Side-chain swaps in a nanobody designed against a Phenylobacterium response regulator

The target, a response regulator from Phenylobacterium sp.: MRLRSRGRHGGRYRRLVGRMEFEFRVLAVDADDKICVLLNNLLGDRGFDVMCVSTPVAAYRAVDQEASTLHALIVDIDVGGGRMGFEVARYARRLNGAIPVIFLSSAHHDSVEKFGVPGAAHVAKPFDPGLLVMILRELAAEHT

The starting nanobody, numbered sequentially along the chain: EVQLVESGGGLVQAGGSLRLSCVASGITISLHVMAWYRQPPGNERDWVATIFRRSTLYADSVKGRFTVSRDNAKNTLYLQMNSLEPEDTATYYCWDEATRIWGQGTLVTVSS

Predicted starting complex, target first:
């Protein structure tokens, strides 16, 4: 039987043929519940343990608790209004200086080049889930 | 302002090779998923290749013959096309996934 983790604030653990394997822990920060559902479904089946939070306050708390064990941050630029996604990423980098970051945006006008963090990827919504997996795997390979 | 400018198209004989370039401004291409598409005469645009960092993906019809690459210092995306066939005749476009911006296109004509 395959066990699936809780959604928001919980990790996902899979049991396959009597073994439990964890590849990567990802913090996802997006106020849109549809994005969180998509990320849990897409990434959970591919060995990513996704923790999804919907507010900047929850994101800062998650970063405080998990920074050294997180393998990546996926953050919506517009979370919390005022483009707080950039601030969440900067905070995460202060605690884990090389943490891979993917910025999600629903509008083009924001500049990841100007306001982001070094090496962060930028993906527009709606996005191809397969491209997101490719990005995560490439960034994870660079992190180690 | 984001701008993608393709170049390198032209007339080439079947079996020949050609290298396309796409110079980007307004974005840093290493931070973005970049792609090549092509539009054969009278047809819709078809996906050709995608690159992010060192990861690449290719349409089955070009796999083994085409290579996508980039030069980060020049902020330039390349498409090396080998063993060209008449069916490769198309206008080739550079595409940035994050901004949804197309280049102007460069025409490749492969003669028999």
């Amino acid at each position: 039987m395959r066990l699936r983790s809780r959604g928001r604030h919980g990790g996902r653990y899979r049991r396959l043929v009597g073994r439990m394997e964890f590849e990567f822990r990802v913090l996802a920060v997006d106020a849109d519940d549809k994005i969180c559902v998509l990320l849990n479904n897409l990434l959970g089946d591919r060995g990513f343990d996704v923790m999804c939070v919907s507010t900047p306050v929850a994101a800062y708390r998650a970063v405080d608790q998990e920074a050294s064990t997180l393998h990546a941050l996926i953050v919506d630029i517009d979370v919390g209004g005022g483009r707080m996604g950039f601030e969440v990423a900067r905070y995460a980098r202060r605690l884990n200086g090389a943490i891979p970051v993917i910025f999600l945006s629903s509008a083009h006008h924001d500049s990841v080049e100007k306001f982001g963090v070094p090496g962060a990827a930028h993906v527009a919504k709606p996005f191809d889930p397969g491209l997101l997996v490719m990005i995560l795997r490439e960034l994870a390979a660079e992190h180690t | 302002e984001v701008q993608l400018v393709e170049s390198g198209g032209g007339l080439v004989q079947a079996g020949g090779s050609l290298r396309l370039s796409c110079v980007a401004s307004g974005i840093t291409i290493s931070l973005h998923v970049m792609a090549w598409y092509r539009q054969p005469p009278g047809n819709e645009r078809d996906w050709v290749a995608t690159i992010f960092r060192r990861s690449t993906l290719y349409a089955d019809s070009v796999k083994g013959r085409f290579t996508v690459s980039r030069d980060n210092a020049k902020n330039t995306l390349y498409l090396q096309m080998n063993s060209l066939e008449p069916e490769d005749t198309a206008t080739y476009y550079c595409w940035d996934e994050a901004t949804r911006i197309w280049g102007q296109g460069t025409l490749v004509t492969v003669s028999s």

All structures and outcomes here were predicted by computation and judged at the binding interface; none was measured.

The first candidate combined two swaps in the binder's CDR2, p.Phe52Val and p.Arg54Lys. Phe52 had rested against the target's Ala121, Met134, Ile135, Glu138 and Leu139, while Arg54 formed a salt bridge with Glu138. Relative to the starting design, the pair made the predicted interaction much weaker. No reliable pose emerged. Lysine keeps the positive charge, so I suspected that valine was too small for this largely hydrophobic patch, though the two effects could not be separated.

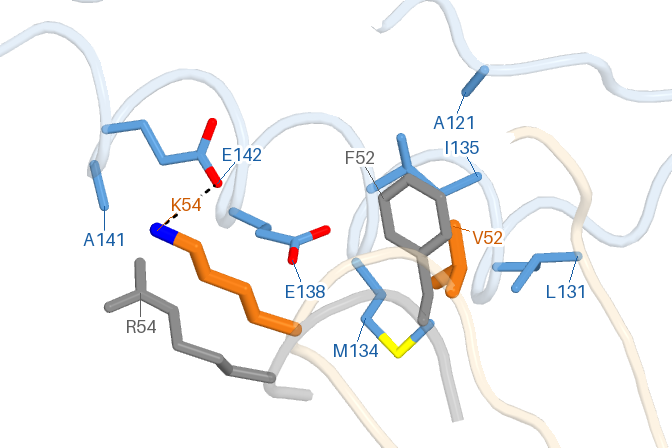
The p.Phe52Val and p.Arg54Lys sites near target Met134, Ile135 and Glu138, with old side chains gray, new ones orange and target residues blue. The close-ups each come from a single predicted structure, whose polar contacts are dashed; only those that persist from model to model count as bonds in the text.

Next, p.Phe52Pro replaced the same ring, and p.Ala98Ser altered a CDR3 residue that lay against the target's His122. This form was predicted to perform far worse than the starting design, still the current lead. The complex could not be modelled with confidence. Proline offers little of phenylalanine's surface and constrains the backbone, either of which might have unsettled CDR2.

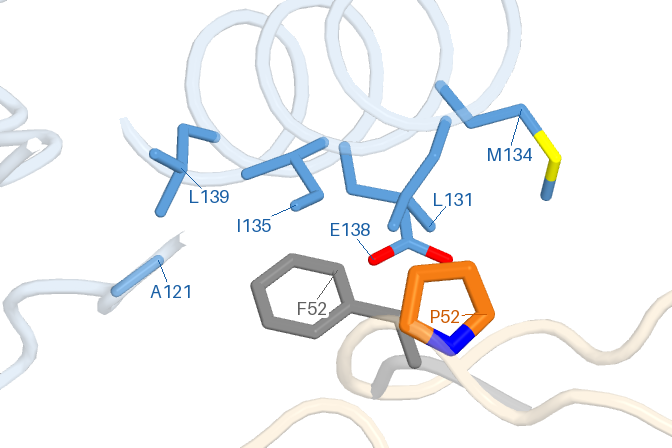
The p.Phe52Pro site among target Ala121, Met134, Ile135 and Leu139.

On its own, p.Phe52Tyr added a hydroxyl to the ring lying between the target's Ala121 and its Met134 helix. The binder was now expected to hold the target less tightly. Tyrosine kept Met134, Ile135 and Glu138 but lost Ala121 and Leu139, and the binder's Leu31 came away from Gly119 and His122. A polar tip was probably unwelcome in that greasy recess.

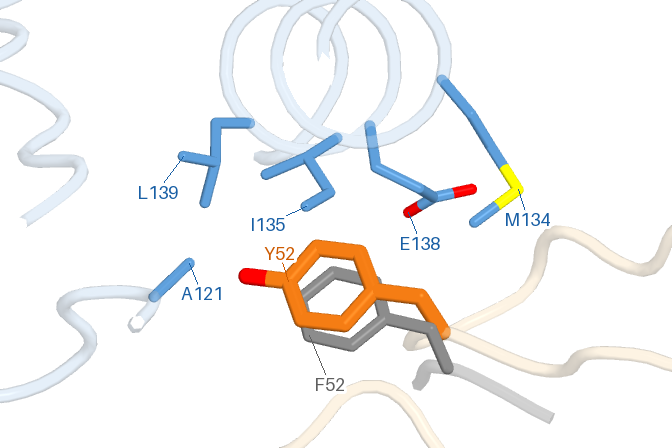
The p.Phe52Tyr site with target Ala121, Ile135 and Leu139.

Another candidate paired p.Leu31Ser with p.Ala98Ile. Leu31, in CDR1, had touched the target's Gly119 and shared a backbone hydrogen bond with His122, the residue Ala98 leaned on. Predicted affinity came out behind the current lead. Ser31 only grazed Ala120, and the binder's Thr28 lost its hydrogen bond to Glu113. Ile98 stayed on His122 and the binder's Arg100 gained contact with His108 and Ala124, apparently too little to offset the loosening of CDR1.

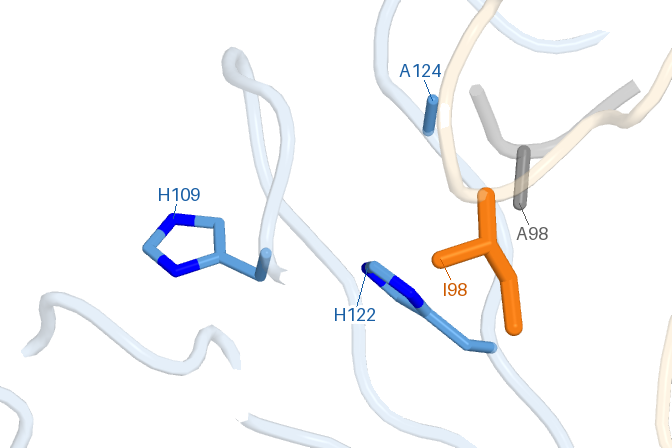
The p.Ala98Ile site beside target His109, His122 and Ala124.

In CDR3, p.Glu97Tyr came with p.Arg100Ala. Glu97 had only brushed the target around Val123, Ala124 and Leu131, while Arg100 hydrogen-bonded to the backbone of Pro126. Together they weakened the modelled interaction relative to the current lead. Tyr97 settled against Val123 and Leu131 and made a backbone hydrogen bond with Ala124, but Ala100 hardly reached the target, and the binder's Leu31 left Gly119 and His122. The losses may simply have outweighed what tyrosine added.

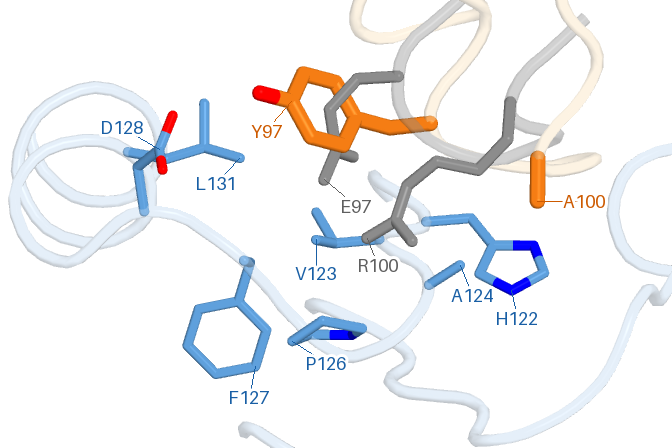
The p.Glu97Tyr and p.Arg100Ala sites near target Val123, Ala124, Pro126 and Leu131.

Then p.Ala98Glu and p.Arg100Met changed the binder residues that met the target's His122 and Pro126, respectively. This form was predicted to perform far better than the current lead, and both swaps were carried forward. The pose shifted. Glu98 lay against Val112 as well as His122, Met100 spread across Ser105, Ser106, Ala107 and Ala124, and the binder's Leu57 reached Leu131. Meanwhile, Thr28 and Leu31 in CDR1 gave up their contacts. A flexible, uncharged methionine plausibly suited that surface of small residues, but neither swap was tested alone.

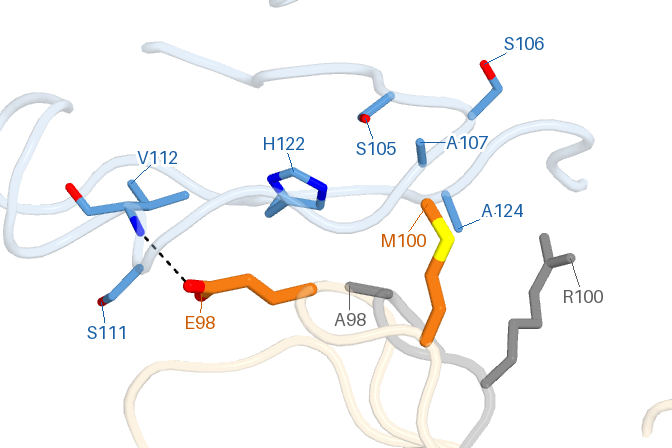
The p.Arg100Met and p.Ala98Glu sites with target Ser105, Ser106, Ala107, Val112, His122 and Ala124.

In this new lead, Glu97 hydrogen-bonded to the backbone of the target's Ala124, and p.Glu97Lys reversed its charge. Put simply, the binder was predicted to stick much less tightly. It had no dependable pose. Lysine's side chain cannot accept a hydrogen bond, and its long, charged arm may have been hard to accommodate against the target's strand.

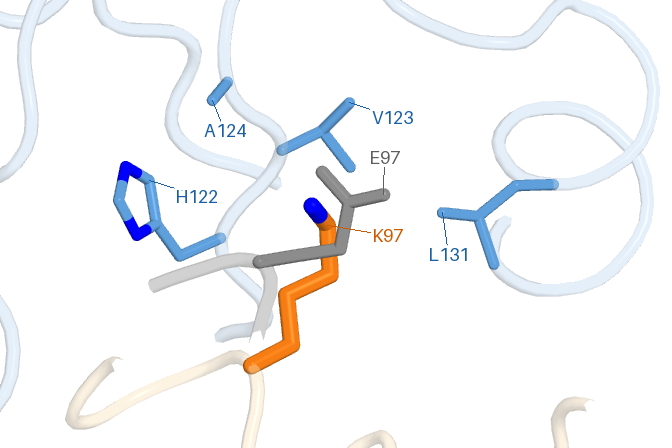
The p.Glu97Lys site near target His122, Val123, Ala124 and Leu131.

The following candidate joined p.Met34Ile, at a CDR1 position with no stable target contact, to p.Glu97Asn, at the residue bonded to Ala124. Its computed affinity came out ahead, and it became the current lead with both swaps. Asn97 kept the hydrogen bond and added contact with Val123, while the binder's Trp95 came to rest on Ala124. A neutral amide may have been easier to bury than a carboxylate. Ile34 stayed off the interface, although it could have helped indirectly.

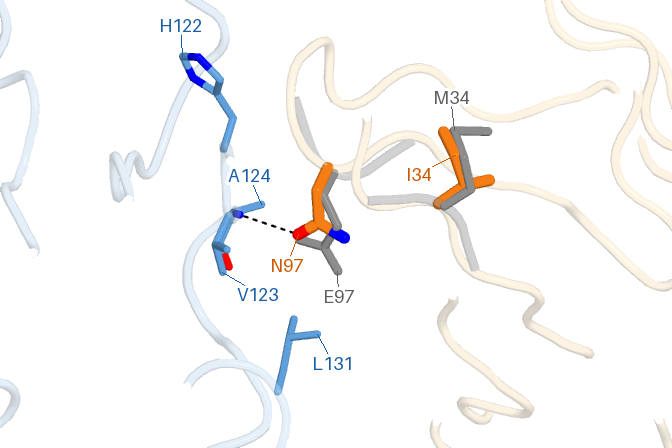
The p.Glu97Asn and p.Met34Ile swaps, shown with target Val123, Ala124 and Leu131.

Back in CDR2, p.Arg53His replaced an arginine that lay along the target's Glu138 and Glu142 and formed a salt bridge with the latter. Compared with the current lead, this made the predicted interaction far weaker. No convincing complex was obtained. Histidine is shorter and mostly neutral, so it probably lacked both the reach and the charge for this acidic end of the helix.

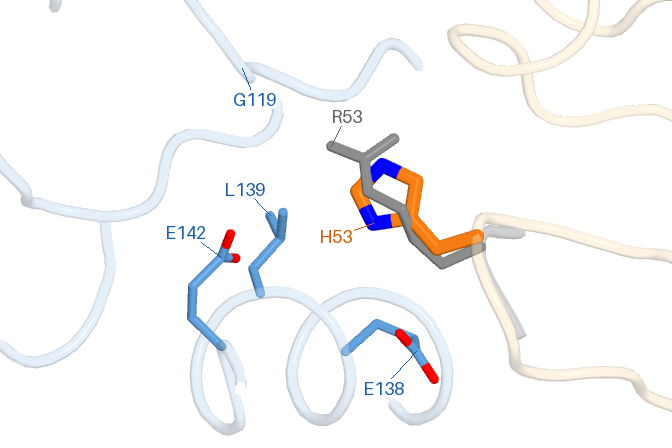
The p.Arg53His site near target Glu138, Leu139 and Glu142.

The swaps p.Ile51Leu and p.Phe52Arg changed neighbouring binder residues. Ile51 had only skimmed the target's Met134, whereas Phe52 now sat against Ala121, Ile135, Glu138 and Leu139. The prediction put this form far below the current lead. Its placement on the target was uncertain. Even with Glu138 nearby, putting a charge among the hydrophobic residues seemed a likelier cause than the conservative change next door.

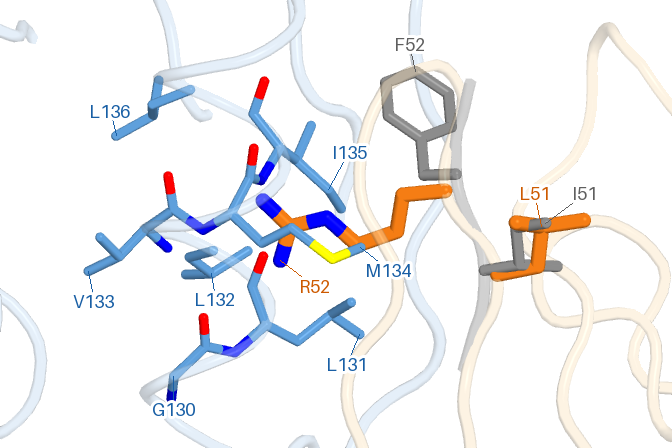
The p.Phe52Arg and p.Ile51Leu variant laid onto the earlier design's pose, with target Leu131, Met134 and Ile135.

Another CDR2 pair was p.Thr50Val with p.Arg53Met. Thr50 had contacted the target's Leu131, and Arg53 supplied the salt bridge to Glu142. The binder was expected to grip much less tightly, and again no trustworthy pose was found. Methionine retains much of arginine's length without its charge, which, taken with the histidine result, suggested that the salt bridge mattered. Val50 may also have contributed.

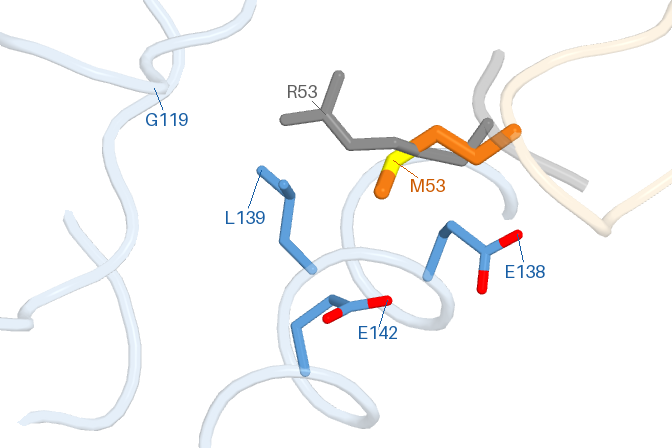
The p.Arg53Met site with target Gly119, Glu138 and Glu142.

One candidate then spanned two loops with p.Arg54Ser and p.Thr99Gly. Arg54 had formed a salt bridge with the target's Glu138, and Thr99 had touched His108. Modelled affinity fell behind the current lead. Ser54 still hydrogen-bonded to Glu138 and Gly99 made a backbone hydrogen bond to His108, but the binder's Trp95 lost Ala124. Giving up the charge pair, or making CDR3 more flexible, could each have accounted for the decline.

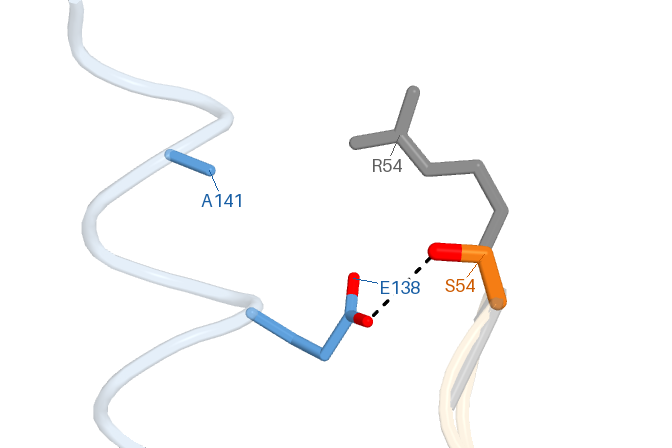
The p.Arg54Ser site beside target Glu138 and Ala141.

The swap p.Phe52Tyr returned, this time with p.Asn97Glu. Phe52 had occupied the patch between the target's Ala121 and Leu139, and Asn97 had touched Val123 and bonded to Ala124. The predicted interaction became much weaker than the current lead's. Tyr52 again lost Leu139; Glu97 kept the hydrogen bond but not the Val123 contact, and the binder's Trp95 left Ala124. Both changes agreed with the earlier candidates, so I inferred that their costs had probably added up.

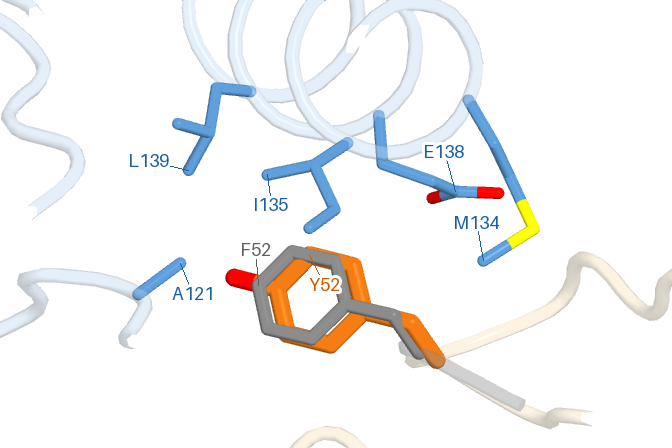
The p.Phe52Tyr site with target Ala121, Ile135, Glu138 and Leu139.

Farther along CDR2 came p.Ser55Thr and p.Leu57Gln. Ser55 had nestled against the target's Met134 and hydrogen-bonded to Glu138 through both backbone and side chain, while Leu57 covered Gly130, Leu131 and Met134. This form was computed to do far worse than the current lead. The modelling did not settle on a pose. Threonine's extra methyl may have crowded a close fit, or glutamine may have been too polar for the hydrophobic start of the helix.

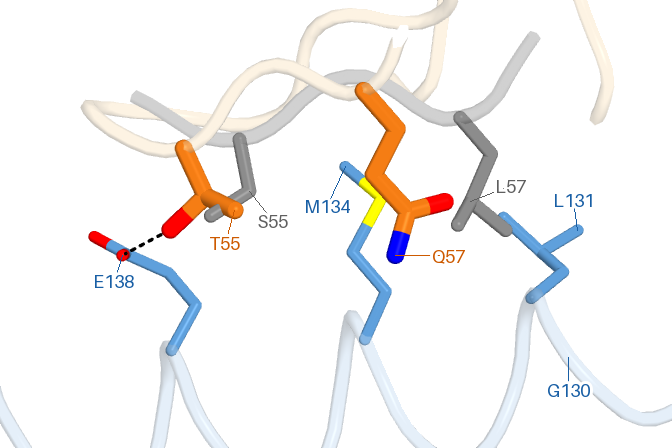
The p.Ser55Thr and p.Leu57Gln sites along target Gly130, Leu131, Met134 and Glu138.

The single swap p.Asn97His revisited the CDR3 residue that touched the target's Val123 and bonded to the Ala124 backbone. It was predicted to make the binder stick more tightly, and this candidate became the current lead. His97 preserved both interactions and also lay against Ala124. The imidazole ring probably offered more surface to the strand while remaining a largely uncharged hydrogen-bonding partner.

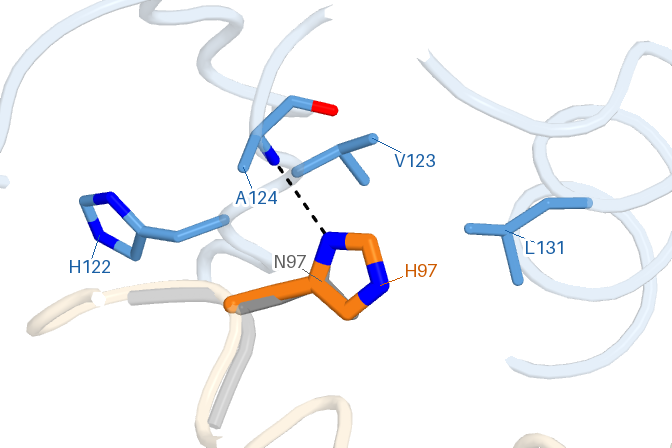
The p.Asn97His site with target His122, Val123 and Ala124.

From there, p.His97Gly removed that ring from the target's Val123 and Ala124, and p.Thr99Lys replaced a residue now only lightly touching His108. Predicted affinity came out far behind the current lead. Lys99 formed a salt bridge with Glu113, but Gly97 merely grazed His122, and the binder's Met100 lost Ser106. The new charge pair seemed a poor substitute for the hold on the strand, though lysine may have carried a cost of its own.

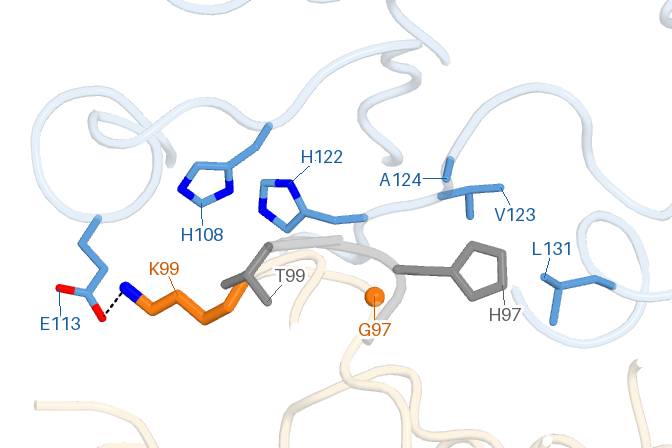
The p.His97Gly and p.Thr99Lys sites near target His108, Glu113, Val123 and Ala124.

With p.Phe52Leu, an aliphatic side chain replaced the ring that contacted the target's Ala121, Ile135, Glu138 and Leu139. This made the predicted interaction much weaker than the current lead's. Leu52 kept Ile135 and Glu138 but met Leu131 and Met134 instead of Ala121 and Leu139. The binder's Arg53 and Arg54 gained hydrogen bonds, yet Arg53 no longer lay along the glutamates and Val33 lost Ile135. Hydrophobicity alone appeared insufficient without the ring's shape and reach.

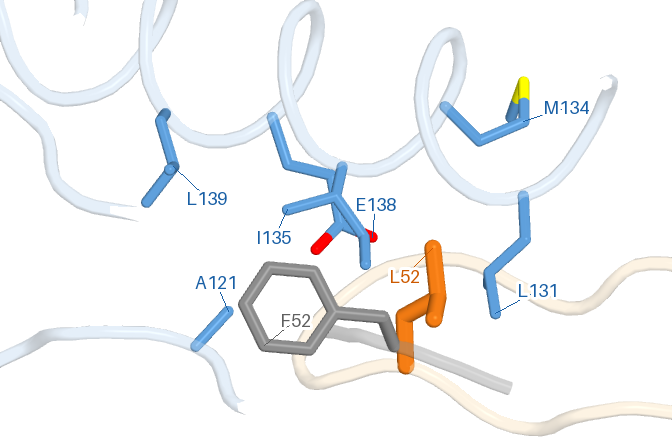
The p.Phe52Leu site among target Ala121, Leu131, Met134, Ile135 and Leu139.

The best design overall carried p.Met34Ile, p.Glu97His (by way of asparagine), p.Ala98Glu and p.Arg100Met. It had a confidently modelled interface and was predicted to bind far better than the starting nanobody.

Its sequence: EVQLVESGGGLVQAGGSLRLSCVASGITISLHVIAWYRQPPGNERDWVATIFRRSTLYADSVKGRFTVSRDNAKNTLYLQMNSLEPEDTATYYCWDHETMIWGQGTLVTVSS

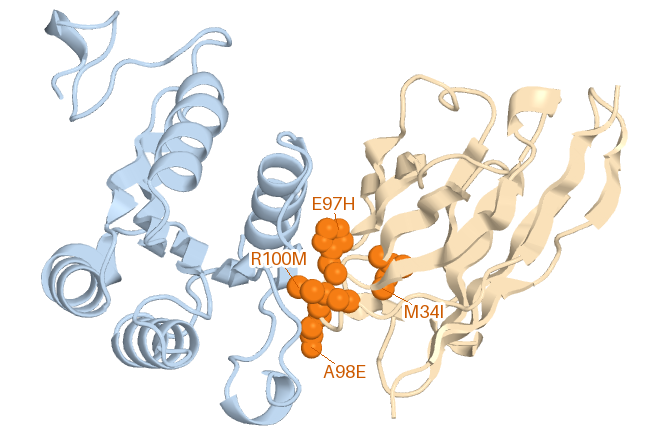
The final complex, with the target pale blue, the binder pale orange and side chains that differ from the start as orange spheres.

Against the target's helix from Leu131 to Glu142, the predictions favored the original CDR2. That meant phenylalanine at binder position 52, reaching Ala121 and Leu139, and a long, positively charged arginine at 53 for Glu142. Every replacement at either position fared worse. Val33, Thr50 and Leu57 covered the helix's hydrophobic face, while Ser55 and, in earlier leads, Arg54 engaged Glu138. These also looked worth keeping, although Val33 was never varied and the others were changed only in pairs.

Along the target's Val123 and Ala124, with the binder's Trp95 nearby, the predictions favored a compact, neutral hydrogen-bonding side chain at 97, histidine above asparagine. They also favored glutamate at 98, against Val112 and His122, together with methionine at 100, over Ser105 to Ala107; that pair more than made up for the CDR1 contacts it cost. They argued against a smaller or more polar residue at 52, losing the charge at 53, and placing a charged residue or glycine at 97.